The starting design was a nanobody of 120 residues, modelled against a largely helical face of a bacterial carrier domain-containing protein. All structures and changes in binding described here came from computation, and none was checked by experiment.

Target sequence: MTNFEKIALLEEMMELGEGSLSEETVLADIEEWDSMAALSLIFLMSENFGKELKGPQIRKLKTIKDIIDIMV

Starting nanobody: QVQLQESGGGLVQPGGSLRLSCTASESFKRILRFGWYRQISGKERELVARIRLGGIKADYSDSVKGRFTITRDNTKNTVYLQMNSLKRGDTAVYYCNAKEVRETGYRDIWGQGTQVTVSS

This is the structural model for those sequences.
Amino acid sequence: MTNFEKIALLEEMMELGEGSLSEETVLADIEEWDSMAALSLIFLMSENFGKELKGPQIRKLKTIKDIIDIMV
Amino acid sequence: QVQLQESGGGLVQPGGSLRLSCTASESFKRILRFGWYRQISGKERELVARIRLGGIKADYSDSVKGRFTITRDNTKNTVYLQMNSLKRGDTAVYYCNAKEVRETGYRDIWGQGTQVTVSS
Repeated sequence: MTNFEKIALLEEMMELGEGSLSEETVLADIEEWDSMAALSLIFLMSENFGKELKGPQIRKLKTIKDIIDIMV
Repeated sequence: QVQLQESGGGLVQPGGSLRLSCTASESFKRILRFGWYRQISGKERELVARIRLGGIKADYSDSVKGRFTITRDNTKNTVYLQMNSLKRGDTAVYYCNAKEVRETGYRDIWGQGTQVTVSS
């Protein structure tokens, strides 16, 4: 799965416009990155990538690149 | 490109229930969202229900809220529409839709449609 496809998944998850995110985007600067988005990410990682994402791991995420790097 | 196949349509009395199924030819890995649309005779196709990646919240049209439920089962590559308390006004062809992402961009994928008829 390419970084373009991974970014598209994150944009849809947070209901953002196509092309609104980049690898360098800081999560703290995204209004839509809230507790609901974090919960959605947990489901996405489990259902689409077979990975259990836990709270401490979520707190370490700072950029979109950090999320892309675990979407494997 | 993923392909969609609907099933579960049919004839049902007012107040009855039906469960529509939409099976995808591939896993949901690149599917951004699923939707059920319907086309009432003489009208344009309209959104009924939509579920996005992450699965936490679904959107429903006002006319079906509280009566219809969209769910998905990634292990079966299947999306469902549970339709309860059916009314004559729900008579339509129901279409499954998926928005897919690939390297080359986005695609809307449509099933062939399944007829739901609510009549006594």

Residues are numbered sequentially along each chain, not by an antibody scheme. In the nanobody's CDR1 loop, Leu32 lay against target Ala8, Leu9 and Glu12. In CDR2, Leu53 met target Leu9 and Leu44, while in CDR3, Val101 and Tyr106 covered target Phe4 and Ala8. Salt bridges joined binder Arg30 to target Glu5, Arg33 and Arg52 to target Glu12, Lys99 to target Glu18, and framework Arg72 to target Glu47. Each trial edited the best design so far, called the template.

Trial 1, I56V+R102S, left predicted binding about the same. In CDR2, Ile56 had touched target Leu39, Ser40 and Phe43, whereas valine met Met36 and Leu39, apparently exchanging one hydrophobic patch for another. Binder position 102 only grazed target Phe4 and Glu5 with either side chain. Neither edit was kept.

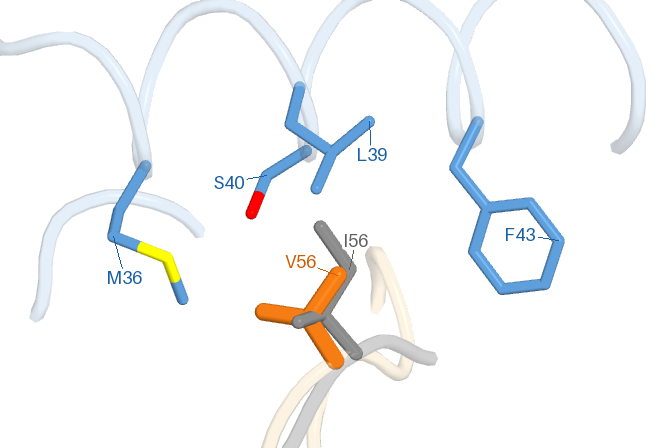
I56V is shown with the old side chain in gray, the new one in orange, and target Met36, Leu39, Ser40 and Phe43 in blue. Here and below, any dashes link polar atoms that lie close in one sampled model; a bond that most other predictions lack is treated as absent in the text.

In trial 2, R33K made little difference to predicted affinity. Lysine kept the positive charge in CDR1 but lost the salt bridge to target Glu12, suggesting that this bridge was dispensable. Arg33 stayed.

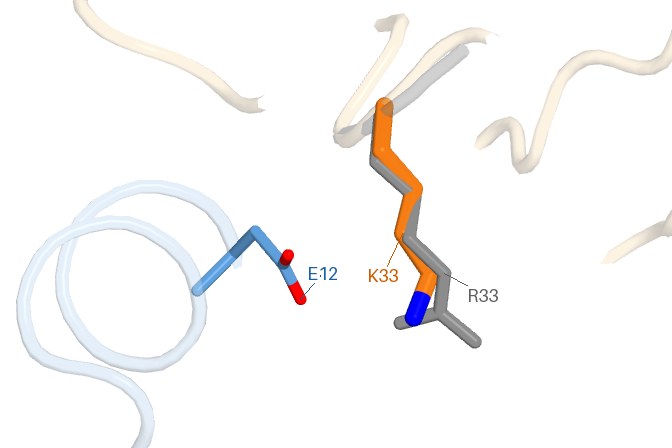
R33K is shown beside target Glu12.

Trial 3 combined F28K+Y106S and gave a far poorer predicted binder, with no reliable placement on the target. Binder Phe28 had only brushed target Asn48, while Tyr106 had covered target Phe4, Ala8 and Glu18. Loss of the tyrosine ring is a plausible cause, but the edits were not separated, and both were discarded.

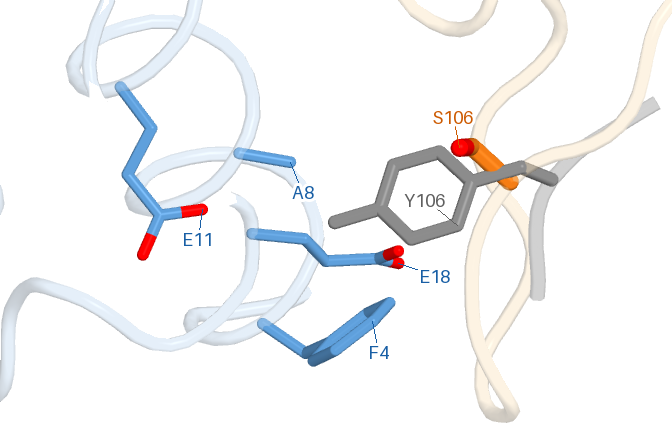
Y106S is shown with target Phe4, Ala8, Glu11 and Glu18.

With Y106R in trial 4, predicted binding held roughly steady. Arginine still lay along target Ala8 and Glu18, and exchanged the Phe4 contact for a salt bridge to Glu11. Binder Lys99 lost its bridge to target Glu18, and Glu103 its backbone hydrogen bond to target Glu5. Gains and losses seemed to cancel, and the template stood.

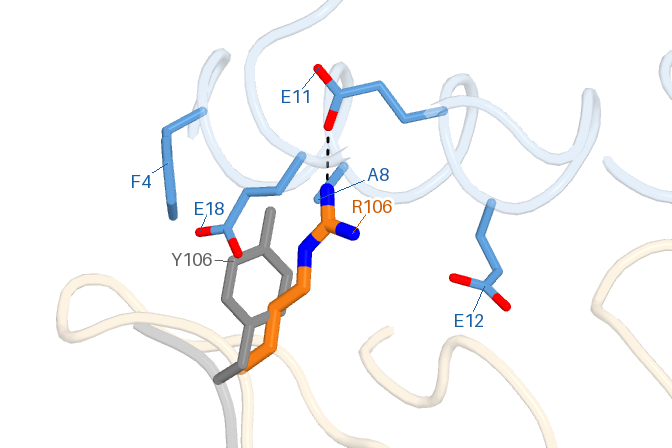
Y106R is shown among target Phe4, Ala8, Glu11, Glu12 and Glu18.

Trial 5, K29I, produced a comparable predicted binder. The CDR1 isoleucine kept lysine's contact with target Met1 and reached Phe49, but framework Asn74 lost its hydrogen bond to target Glu47. The edit was not retained.

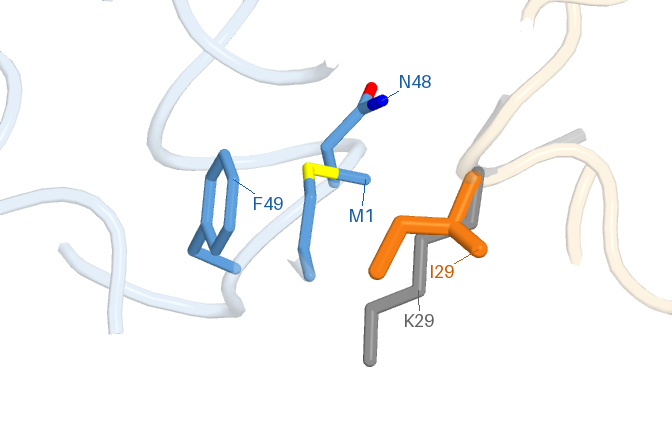
K29I is shown near target Met1, Asn48 and Phe49.

In trial 6, E103G increased predicted affinity. Glycine gave up the contact with target Thr2 but preserved the backbone hydrogen bond to Glu5, and neighbouring binder Thr104 settled against target Phe4. Removing a negative side chain near an acidic surface, or freeing the backbone, may have helped CDR3 fit. This design became the template.

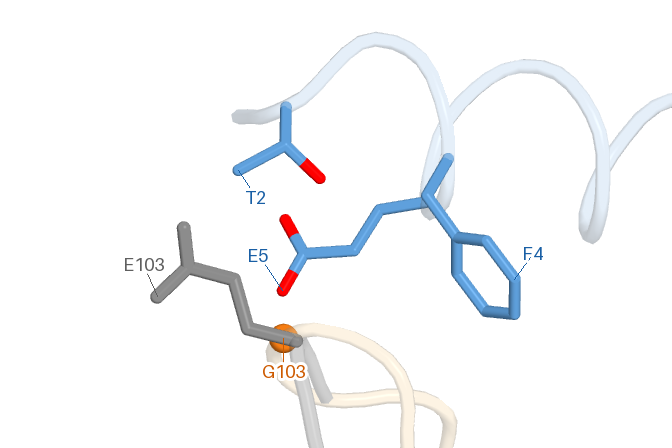
E103G is shown with target Thr2, Phe4 and Glu5.

Trial 7 introduced K29R, and predicted affinity hardly moved. Lysine had rested on target Met1, whereas arginine only skimmed Met1, Leu9, Asn48, Phe49 and Val72. Binder Phe28 gained a backbone hydrogen bond to target Asn48, and Arg30 a contact with target Met1, without evident benefit. Lys29 stayed.

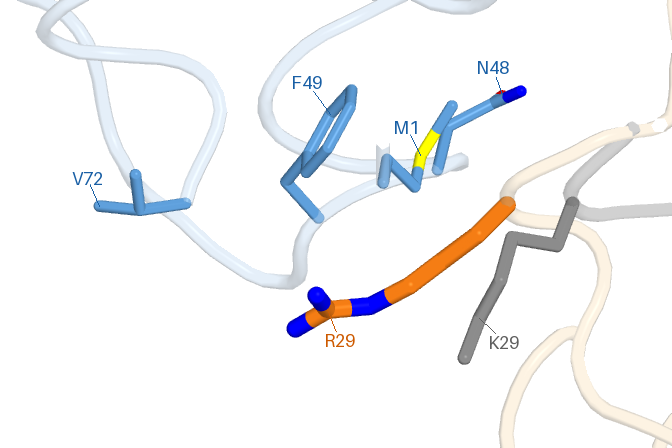
K29R is shown near target Met1, Asn48, Phe49 and Val72.

L32I, in trial 8, weakened predicted binding. Isoleucine still touched target Leu9 and Glu12 but no longer Ala8. It branches closer to the backbone than leucine does, so this site probably depended on shape as well as hydrophobicity. Leu32 was retained.

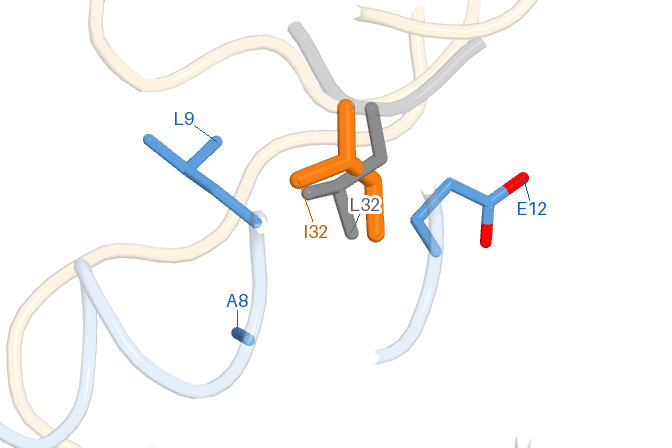
L32I is shown against target Ala8, Leu9 and Glu12.

Trial 9, L53H+G103I, sharply decreased predicted affinity and left no dependable model of the complex. Histidine put a polar ring where leucine had met target Leu9 and Leu44, and isoleucine added branched bulk where the binder backbone had bonded to target Glu5. Either could have been responsible, and neither was kept.

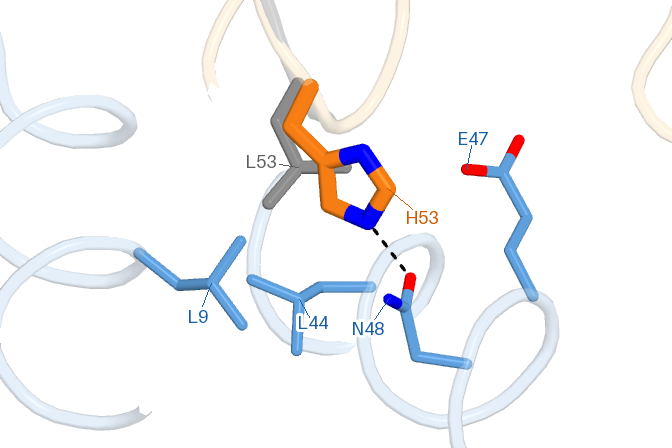
L53H is shown with target Leu9, Leu44, Glu47 and Asn48.

In trial 10, G103R made predicted binding much weaker. The nanobody could not be placed with confidence, so no new contacts explain the result. A positive charge might seem suited to target Glu5, but arginine may have disturbed the loop conformation behind the backbone hydrogen bond. Gly103 stayed.

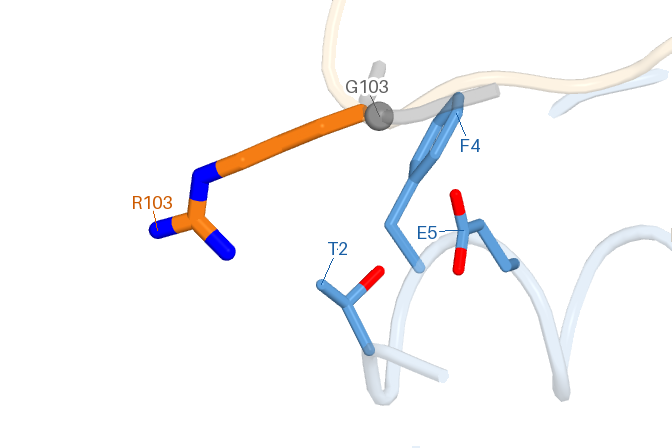
G103R is shown beside target Thr2, Phe4 and Glu5.

Trial 11 repeated Y106R, now on the Gly103 template, and gave a poorer predicted binder. Arginine again traded target Phe4 for a bridge to Glu11, and binder Lys99 again lost target Glu18. New links from binder Phe28 to target Asn48 and from Arg52 to target Glu15 did not compensate, and Tyr106 stayed. The contrast with trial 4 suggests that the tyrosine's value depended on the rest of CDR3.

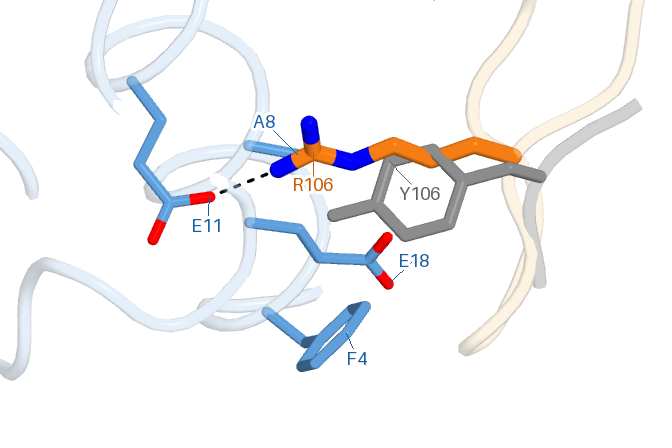
Y106R is shown with target Phe4, Ala8, Glu11 and Glu18.

After F28Q in trial 12, predicted affinity was essentially unchanged. Glutamine, like phenylalanine, made only glancing contact with target Asn48. The edit was not adopted, but it suggested that an aromatic ring was unnecessary at this CDR1 position.

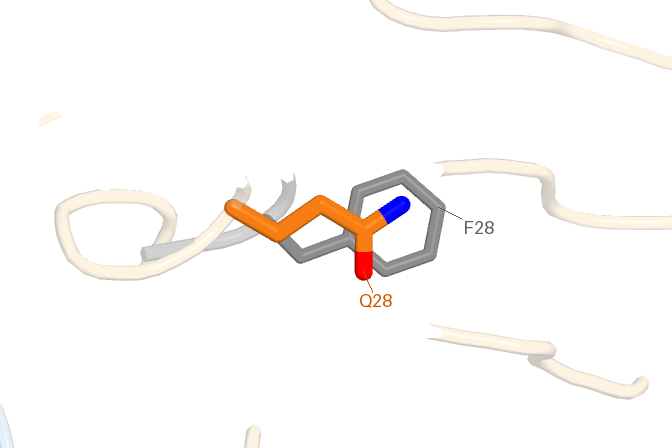
F28Q is shown with no target residue close enough to be drawn.

Trial 13, R52G, yielded similar predicted binding. Glycine lost the salt bridge to target Glu12 and the contact with Glu15. Binder Leu53 gained target Met13, while Ile56 lost target Leu39. As at binder position 33, a bridge to Glu12 appeared expendable. Arg52 remained.

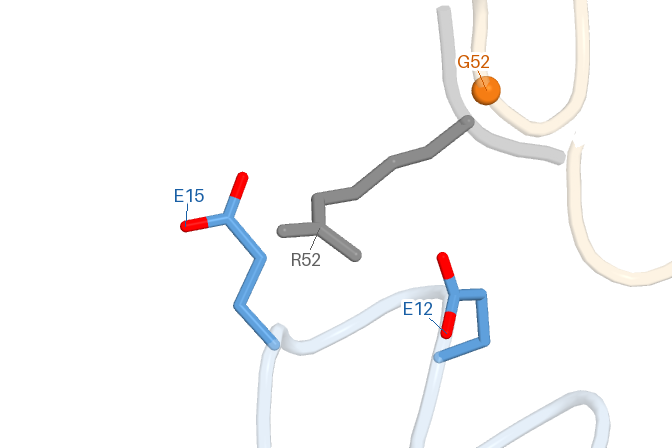
R52G is shown beside target Glu12 and Glu15.

In trial 14, R30W had little effect on predicted affinity. Tryptophan leaned on target Met1 instead of bridging to Glu5, and binder Leu53 lost touch with target Leu44. The new nonpolar contact may have offset these losses. The template kept Arg30.

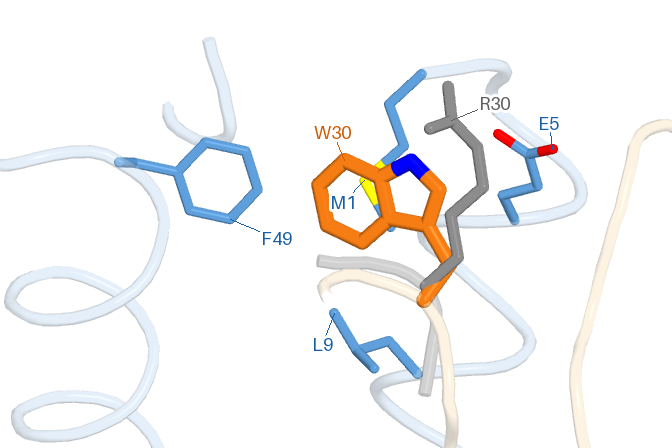
R30W is shown with target Met1, Glu5, Leu9 and Phe49.

Trial 15 paired F34I+G55A, and predicted binding became stronger. Neither position, in CDR1 and CDR2 respectively, made lasting contact with the target before or after. Binder Arg52, however, moved its salt bridge from target Glu12 to Glu15 and gained a hydrogen bond to the Glu12 backbone. An indirect effect on loop shape is plausible, though neither edit can be credited alone. Both entered the template.

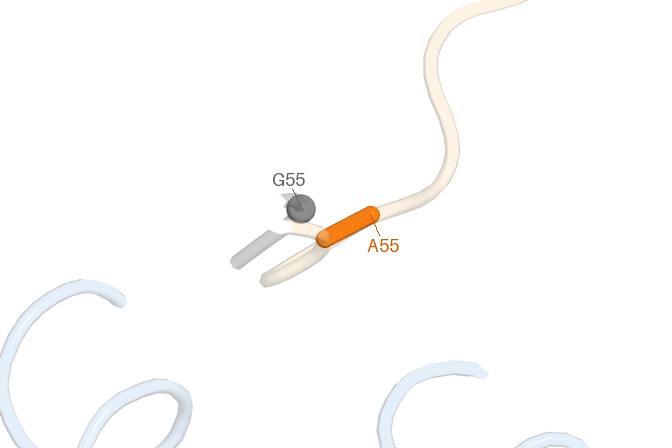
G55A is shown with no target residue near enough to be drawn.

With R30E+K99G in trial 16, predicted affinity decreased steeply, and no convincing bound arrangement emerged. The first edit reversed a charge that had paired with target Glu5, and the second removed the side chain that had bridged to target Glu18. Each bridge had been lost earlier without clear cost, so repulsion, the combined loss or a looser CDR3 may have mattered. The pair was discarded.

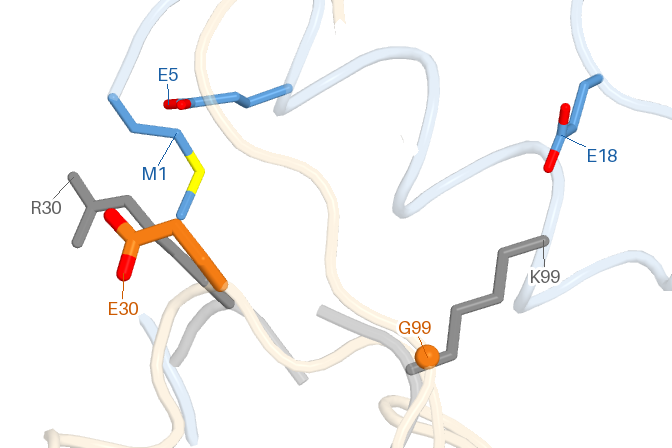
R30E+K99G is shown with target Met1, Glu5 and Glu18.

Trial 17, G103E, restored the original residue and left predicted binding about level. The backbone hydrogen bond to target Glu5 persisted, while binder Thr104 lost target Phe4. Glycine's earlier advantage was not evident in this template, and the contacts do not explain why. Gly103 was kept.

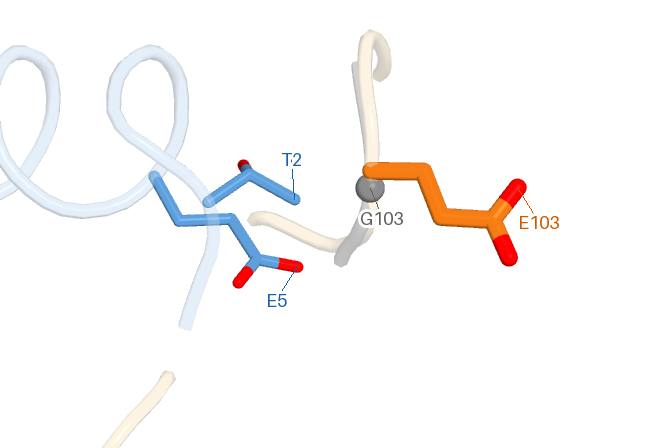
G103E is shown beside target Thr2 and Glu5.

In trial 18, L53V gave a better predicted binder. Though smaller, valine kept target Leu9 and Leu44 and added Glu12 and Met13, while framework Arg72 regained its salt bridge to target Glu47. The shorter side chain may have let CDR2 sit closer to the helices. The edit was carried forward.

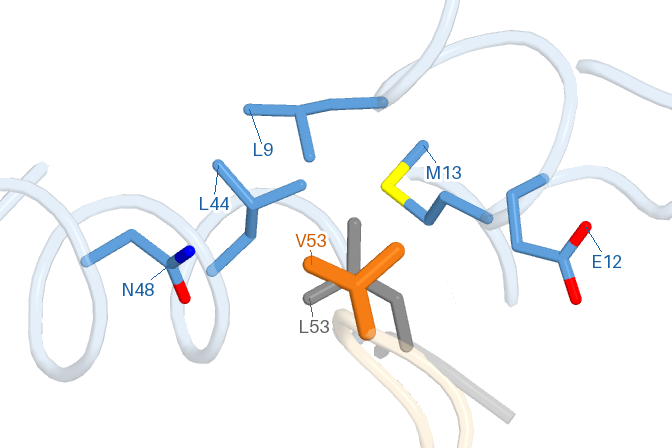
L53V is shown among target Leu9, Glu12, Met13, Leu44 and Asn48.

The best design overall carried F34I+L53V+G55A+E103G. It was a far better predicted binder than the start, with a confidently modelled interface.

Final nanobody: QVQLQESGGGLVQPGGSLRLSCTASESFKRILRIGWYRQISGKERELVARIRVGAIKADYSDSVKGRFTITRDNTKNTVYLQMNSLKRGDTAVYYCNAKEVRGTGYRDIWGQGTQVTVSS

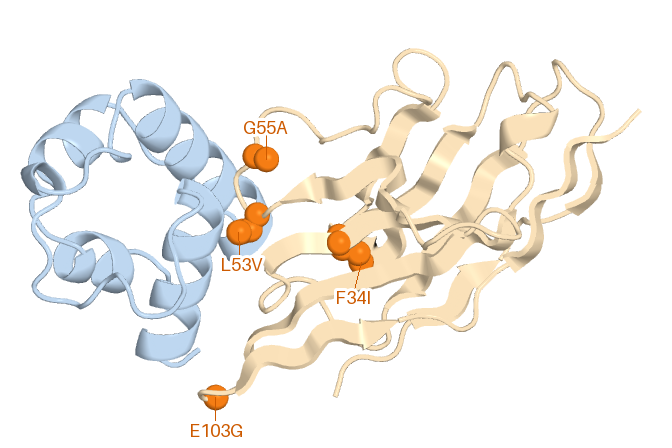
The final complex is shown with the target in pale blue, the binder in pale orange, and side chains that differ from the start as orange spheres.

For this target, the predictions favor closely fitted hydrophobic contacts bordered by positive charge. On the binder, that means leucine at 32 against target Ala8 and Leu9, compact valine at 53 against target Leu9, Met13 and Leu44, and Val101 and Tyr106 over target Phe4 and Ala8. Binder position 103 bonds to target Glu5 through its backbone, where glycine did at least as well as glutamate. Ile34 and Ala55 were favored as a pair, without direct contact.

Around these contacts, binder Arg30, Arg33, Arg52, Arg72 and Lys99 pair with target Glu5, Glu12, Glu15, Glu47 and Glu18, respectively. Single bridges were often expendable, and additional arginines brought no predicted gain. The predictions argue against isoleucine at 32, arginine at 103, and arginine at 106 alongside Gly103. They also strongly disfavor F28K+Y106S, L53H+G103I and R30E+K99G, although those warnings apply only to the pairs as tested.